The target is a PASTA domain-containing protein from a species of Kutzneria, and the sequence used here may be just one domain of it. Its binding site combines short helices, strands and loops, with exposed aromatic side chains set among polar and charged ones. The binder is a helical minibinder of 93 residues.

Target sequence: MPDLVGKTVWDADNAVPFGTRLLLVDGTGAHRKVVWPGSWQVCKQDPAAGTPLTSATAVTLTVVKLEEKC

Starting binder: DKNLLIYIFRRIIREIRELLEAGRIAAAFRALVELVRELREEFEEEKEELEEMEEEVEEFAKMAASSSSKSDARRRLRKFLRFLEQFVESLAA

Structure prediction before any mutation:
């Protein structure tokens, strides 16, 4: 499992194996929709970096806008 | 009418995928730019993100037109379509 914290969601998607399911959670709790993944950054990830990935693994990313602080 | 807009946008995404499968990469990117523009006009709350996405799609379309690698252009187009489809489906929730 790569370290995705600090990447944009667009770049995080590039860093995971093809077909990996990304579940995006608004880190502010406002339940906003991610429209352009290049404008959102990753604050937290699950599974943690270094965790082995399987074909069934879903990755949950807690994200905020680039202008926001984690 | 939100349900009608969702239906229309689903149809456009499907048409872009069909162009992509036919090898019509330049036409698919042109249609994608138009789709993002239409979404920007319809969704005021998401307008800023859609403007940023429009700029990125236009840049990739120019790069794809000058590139000899069609597999990379196809991959990026599918990625744009996947995120746009997720957005459209979230409207249906």
């Amino acid at each position: 499992m790569p370290d995705l914290v600090g990447k944009t969601v667009w770049d995080a998607d590039n860093a995971v194996p093809f077909g990996t399911r990304l579940l995006l959670v608004d880190g502010t709790g406002a339940h906003r929709k991610v429209v352009w993944p290049g404008s959102w950054q990753v604050c937290k990830q699950d599974p943690a970096a270094g965790t082995p990935l399987t074909s069934a693994t879903a990755v949950t990313l807690t994200v905020v806008k680039l202008e926001e602080k984690c | 009418d939100k349900n009608l807009l969702i239906y229309i946008f689903r149809r456009i995404i499907r048409e872009i995928r069909e162009l992509l499968e036919a090898g019509r990469i330049a036409a698919a990117f042109r249609a994608l730019v138009e789709l993002v523009r239409e979404l920007r006009e319809e969704f005021e709350e998401e307008k800023e993100e859609l403007e940023e996405m429009e700029e990125e799609v236009e840049e990739f379309a120019k790069m794809a037109a000058s590139s000899s690698s069609k597999s990379d252009a196809r991959r990026r187009l599918r990625k744009f379509l996947r995120f746009l489809e997720q957005f459209v489906e979230s409207l249906a929730a």

All the structures and binding effects described here are computed, and none has been measured.

On the target, the site takes in helical V9, W10, D13, N14, P37 and S39, strand residues L22, L24, W40 and K65, and loop residues F18, T20 and K33 through W36. The binder meets it mainly with two helices. Helix 3 lays E49, L50, E52, M53 and E56 along the target's V35 and W36. Helix 4 brings K79, F80, R82 and F83 to the target's W10 and D13, then continues to its K33 with F87 and S90. Each candidate carries one or more edits to the binder and is compared with the baseline, the best design up to that point.

The first candidate changes F to M at position 80, in helix 4, and is computed to be favorable. The phenylalanine lies against both W10 and W36 of the target, and the methionine keeps both partners. A flexible hydrophobic chain may fit between the tryptophans more easily than a rigid ring, although the contacts alone do not show why it does better. Nearby, the hydrogen bond to the target's S39 passes from binder E49 to E52. M80 enters the baseline.

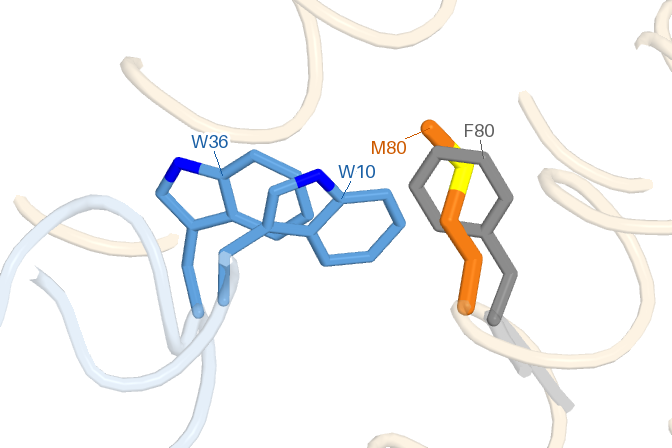
F to M at position 80, with the old side chain in gray, the new one in orange, and target residues W10 and W36 in blue. In every panel, a dashed line is a polar contact in that particular model; a bond that most other predictions lack is treated as absent in the text.

With M to R at position 53, in helix 3, predicted affinity falls sharply. The methionine rests on the target's W36, whereas the arginine variant cannot be placed on the target with confidence. Arginine can stack on tryptophan, but here it probably forces a charge into a spot better suited to a nonpolar side chain. M53 stays.

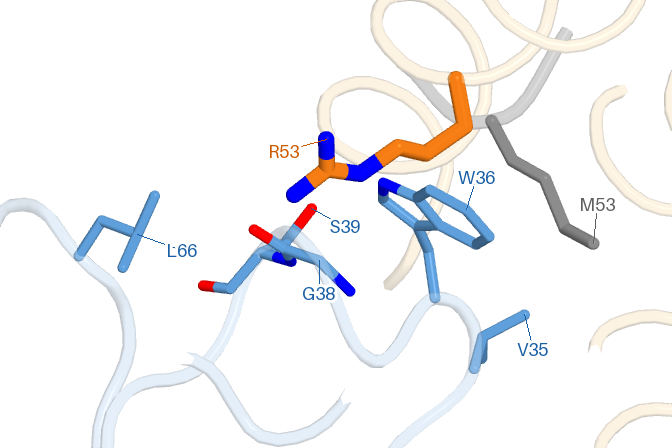
M to R at position 53, overlaid on the earlier design's pose, near target V35, W36 and S39.

Changing K to Y at position 79, in helix 4, is computed to be strongly unfavorable. This lysine lies along the target's W10 and D13, forms a salt bridge with D13, and hydrogen bonds to N14 and the backbone of W10. With tyrosine, no reliable binding mode emerges. A neutral, bulky ring presumably cannot replace a slender chain whose charged tip sits among several oxygen atoms, and the baseline keeps K79.

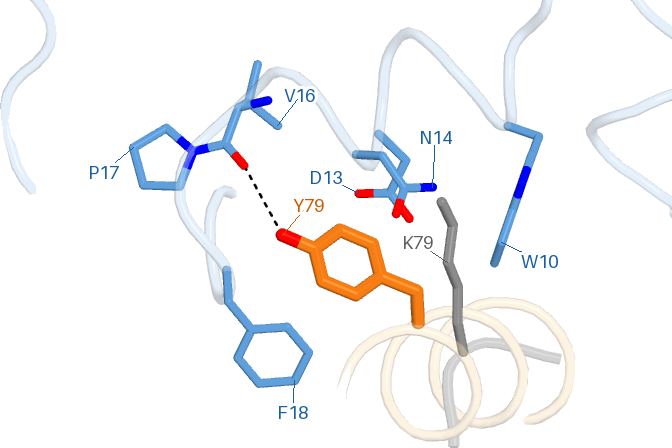
K to Y at position 79, beside target W10, D13 and N14.

The next candidate pairs M to F at position 53 with E to Q at position 56, and predicted affinity is essentially unchanged. Both helix 3 positions remain against the target's W36, and the phenylalanine also reaches V35. Position 53 thus accepts another hydrophobic residue in this pairing, which fits the reading of the arginine result, but the added contact brings no evident gain. Neither edit is kept.

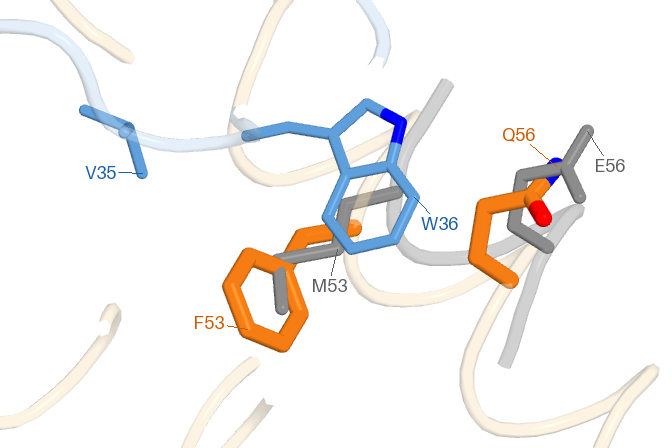
M to F at position 53 and E to Q at position 56, with target V35 and W36.

Predicted affinity rises for a candidate combining E to Q at position 56, R to T at position 76, R to F at position 78 and F to Y at position 87. Q56 stays on the target's W36. In helix 4, R76 only grazes the target's W10, while T76 settles against it. R78 has no lasting partner, but F78 meets the target's F18, as the unedited binder R75 now does too. Y87 keeps the phenylalanine's contacts with target K33 and V35. Broader coverage of the exposed aromatics is a plausible source of the gain, though no single edit can be credited. All four go into the baseline.

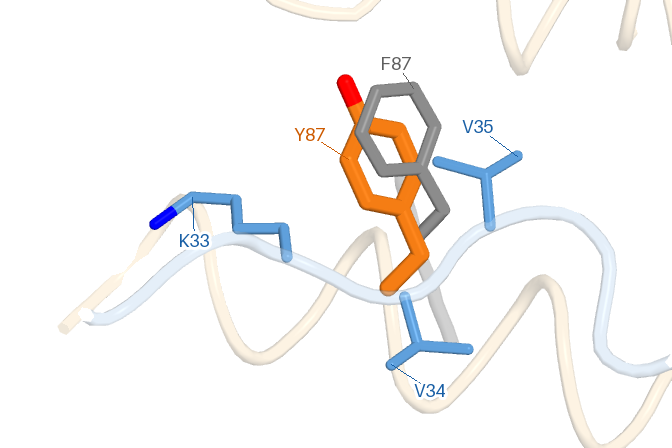
F to Y at position 87, next to target K33, V34 and V35.

Together, E to N at position 52 and Q to H at position 86 are computed to be unfavorable. In helix 3, E52 hydrogen bonds to the target's S39, whereas the shorter asparagine only brushes S39 and W36. In helix 4, Q86 hydrogen bonds to the backbone of target L22, which the histidine hardly reaches. Binder R75 also leaves the target's F18. The interface seems to loosen in several places, and the cost cannot be divided between the edits. Both are dropped.

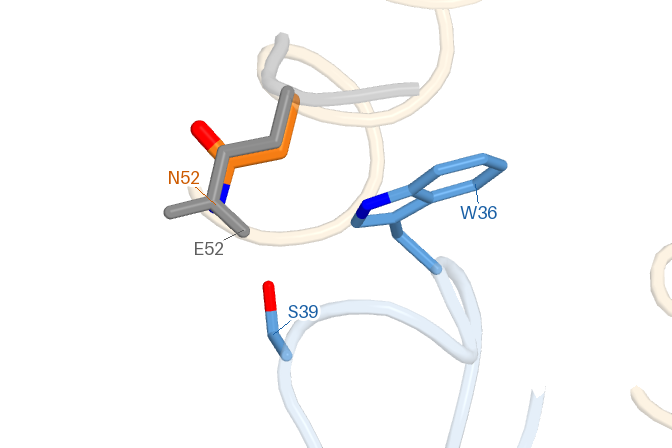
E to N at position 52, near target W36 and S39.

For E to R at position 52, K to R at position 79 and Y to E at position 87, predicted affinity falls steeply. No dependable complex results, so only the old contacts can guide us: E52 with target S39, K79 with W10, D13 and N14, and Y87 with K33 and V35. Arginine preserves the charge at position 79, but its broad tip may fit less well, and glutamate at 87 removes a ring from a partly hydrophobic patch. Any of the three could be responsible, and the baseline stands.

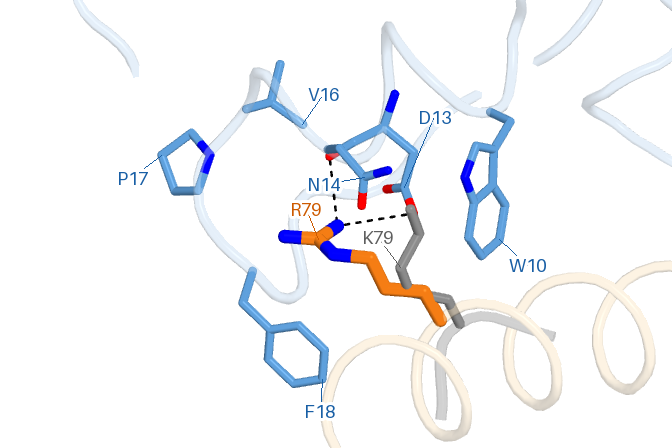
K to R at position 79, with target W10, D13 and N14.

A single edit near the end of helix 4, L to D at position 91, proves highly unfavorable in the computation. The leucine lies against the target's K33, and the aspartate forms a salt bridge with that same lysine, while binder Q86 loses its hydrogen bond to the L22 backbone. An exposed ion pair often gains little over contact with water, so it may not repay the lost hydrophobic packing. Aspartate is also a much poorer helix former. L91 is retained.

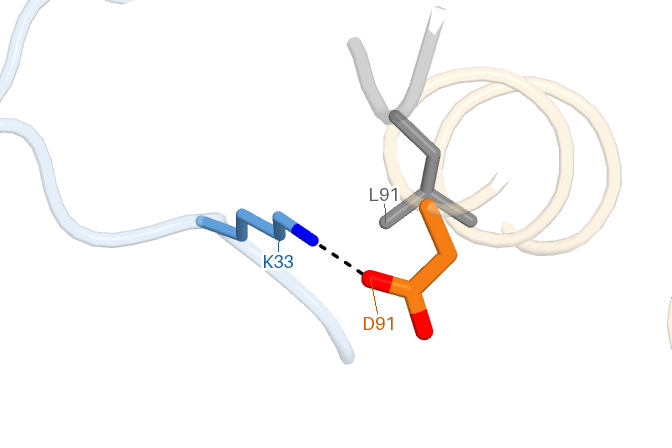
L to D at position 91, beside target K33.

Predicted affinity falls with Q to Y at position 56. The glutamine touches the target's W36, and the tyrosine keeps that contact while adding packing and a hydrogen bond to W10. Elsewhere, however, binder M80 comes off W36, Q86 loses the L22 backbone and L91 leaves K33. The large ring may be making room for itself by shifting helix 4, so that a local gain costs the wider fit. The baseline keeps Q56.

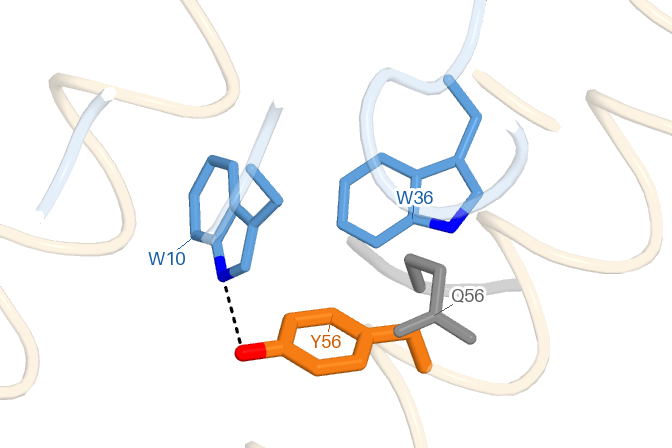
Q to Y at position 56, with target W10 and W36.

Another candidate edits helix 4 with K to R at position 79, F to M at position 83, S to E at position 90 and L to E at position 91, and is computed to be very unfavorable. Its placement on the target is uncertain. In the baseline, F83 nestles among target V9, W10, D13, L24 and P37, a pocket that methionine may fill less well, and S90 and L91 both touch K33. The candidate also repeats two features of earlier losses, arginine at 79 and an acid at 91. The cause cannot be isolated, and nothing is carried forward.

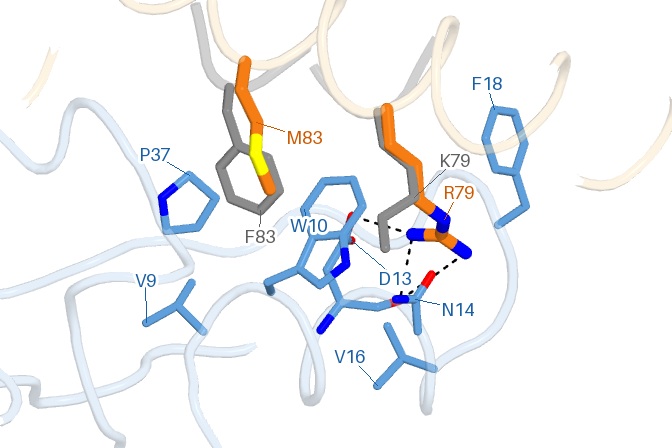
K to R at position 79 and F to M at position 83, among target V9, W10, D13, N14 and P37.

Combining Q to H at position 56, T to A at position 76, M to D at position 80 and F to N at position 83 brings a large fall in predicted affinity. All four original side chains touch the target's W10 or W36, and the variant has no well-defined binding mode. The likeliest trouble is at 80 and 83, where small polar groups replace the hydrophobic middle of the interface and would have to shed water for little in return. That remains an inference, and the whole set is discarded.

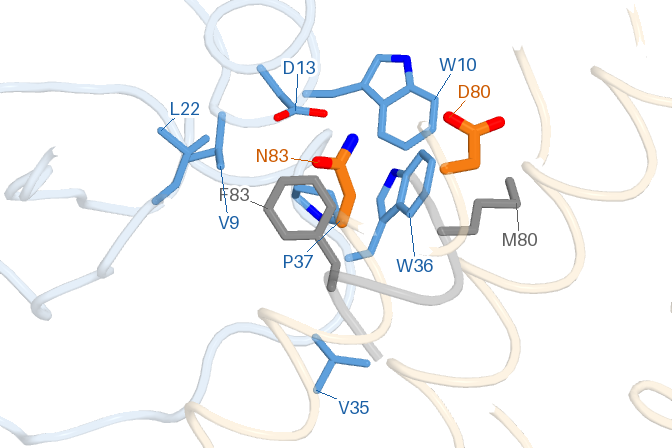
F to N at position 83 and M to D at position 80, overlaid on the earlier design's pose, with target V9, W10, W36 and P37.

The candidate with S to V at position 66, R to K at position 82 and S to D at position 90 is computed to be favorable. Position 66, in helix 3, makes no sustained target contact with either residue. K82 preserves the arginine's salt bridge to the target's D13, and D90 touches the target's K33 as the serine does. Binder Q86 even loses its hydrogen bond to the L22 backbone, so the contacts do not explain the gain. An acid near K33 is at least tolerated at position 90, where no leucine is given up. All three edits join the baseline.

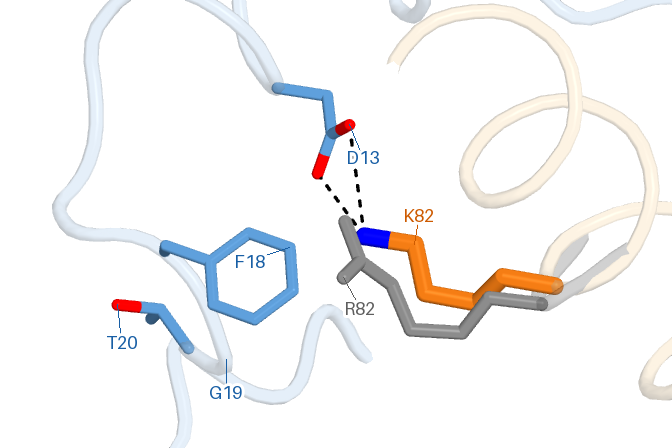
R to K at position 82, near target D13, F18 and T20.

Putting L to R at position 50 together with K to S at position 79 makes predicted affinity fall a long way. L50, in helix 3, covers the target's V35, and K79 lies on W10 and D13 while hydrogen bonding to N14 and the W10 backbone. The variant yields no trustworthy complex. Arginine brings charge to a hydrophobic contact, and serine is probably too short to do the lysine's work, so either could account for the loss. Neither is adopted.

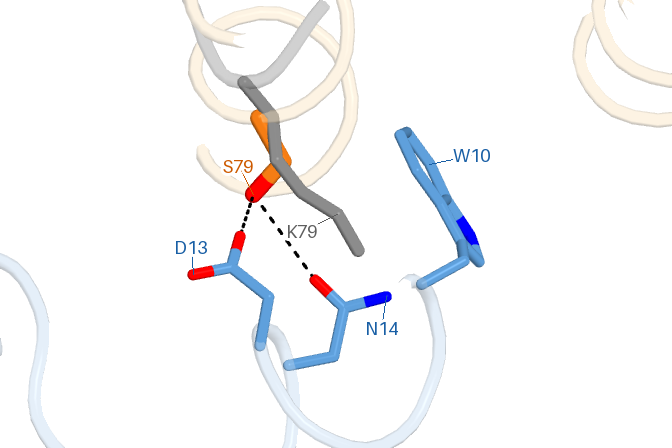
K to S at position 79, with target W10, D13 and N14.

Q to D at position 56 and K to E at position 82 are jointly computed to be strongly unfavorable. Q56 rests on the target's W36 and K82 pairs with its D13, but the variant's position cannot be established. Reversing the charge at 82 would be expected to turn attraction to D13 into repulsion, and the short aspartate may also cover W36 poorly. The baseline is unchanged.

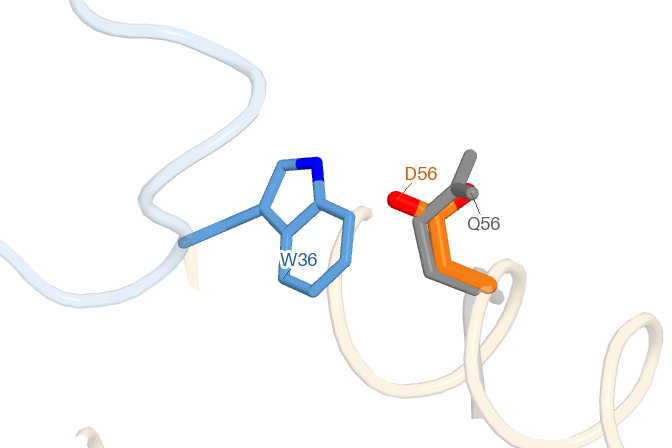
Q to D at position 56, overlaid on the earlier design's pose, beside target W36.

Predicted affinity falls heavily with E to I at position 45, E to D at position 52 and L to Y at position 91. E45, in the loop before helix 3, has no regular partner on the target. E52 lies on the target's W36 and hydrogen bonds to S39, and L91 touches K33. Aspartate may lack the reach at 52, and tyrosine may be too bulky at 91, but without a credible model of the complex these are guesses. None of the edits is kept.

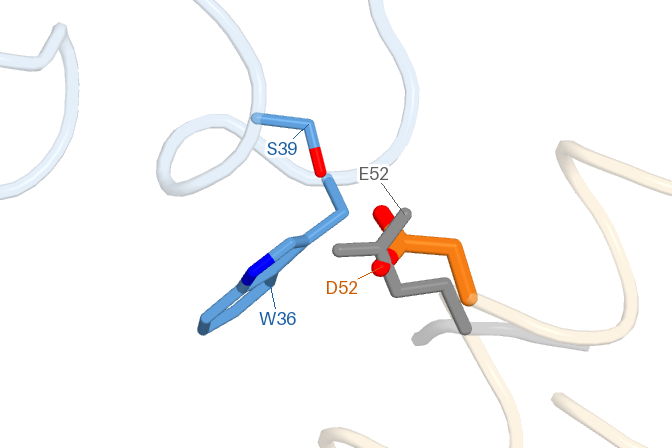
E to D at position 52, overlaid on the earlier design's pose, with target W36 and S39.

With F to Y at position 9 and E to K at position 52, predicted affinity rises. Position 9 is in helix 1 and has no stable target contact before or after. K52 keeps the glutamate's packing on the target's W36 but gives up the hydrogen bond to S39, which is evidently dispensable here. Lysine can lay its long chain and positive charge over an indole ring, and it may also ease repulsion in this glutamate-rich helix. An indirect effect of Y9 cannot be excluded. Both edits pass into the baseline.

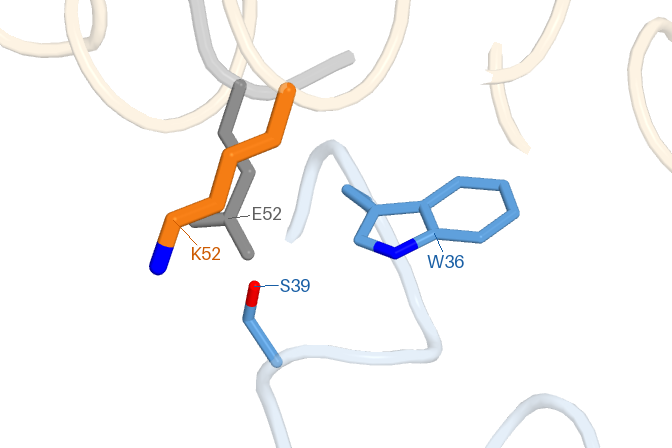
E to K at position 52, next to target W36 and S39.

A candidate carrying E to T at position 49, F to M at position 60 and R to K at position 75 is computed to be markedly unfavorable. E49 hydrogen bonds to the target's W40 and the backbone of V35 and W36, and forms a salt bridge with K65. F60 touches the target's W10, and R75 its F18. The variant finds no convincing fit. Threonine is short and uncharged, so losing the E49 network is the leading suspect, though the other edits may contribute. The baseline holds.

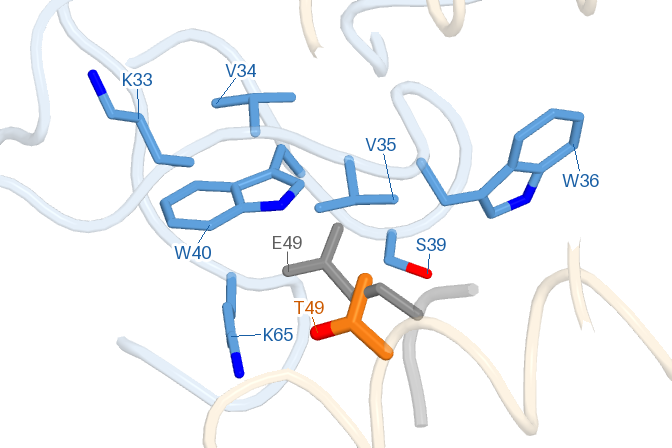
E to T at position 49, among target V35, W36, W40 and K65.

The best design overall is the one that gains Y9 and K52, on top of Q56, V66, T76, F78, M80, K82, Y87 and D90. Its predicted binding is far better than that of the starting binder, and its interface is modelled with confidence.

Final binder: DKNLLIYIYRRIIREIRELLEAGRIAAAFRALVELVRELREEFEEEKEELEKMEEQVEEFAKMAAVSSSKSDARRTLFKMLKFLEQYVEDLAA

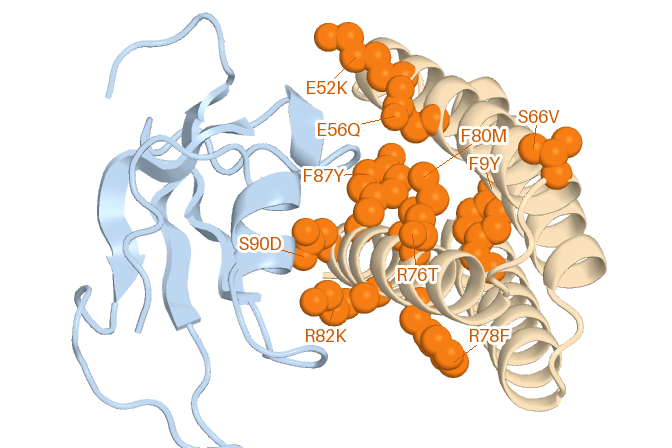
The whole final complex, with the target in pale blue, the binder in pale orange, and side chains that differ from the start as orange spheres.

For this target, the predictions favor close, largely nonpolar coverage of W10 and W36. On the binder, that means methionine at 80 touching both rings, a hydrophobic residue at 53, and phenylalanine at 83 in the pocket by the target's V9, L22, L24 and P37. Binder K52 and Q56 flank W36, T76 and F60 flank W10, and R75 and F78 extend the interface to F18. L50, Y87 and L91 cover the target's V35 and K33. Much of this is supported only by grouped edits or modelled contacts.

The predictions also favor keeping the polar anchors: binder K79 at the target's D13 and N14, a positive residue at 82 for D13, and E49 at the target's V35 and W36 backbone, W40 and K65. Every candidate that replaces K79 does far worse, even with arginine, though only tyrosine is tried alone. The things to avoid are charge at the hydrophobic positions 53 and 91, a bulky ring at 56 and, less certainly, small polar residues at 80 and 83 or an acid at 82. A new salt bridge or hydrogen bond is not expected to help if it costs the packing around it.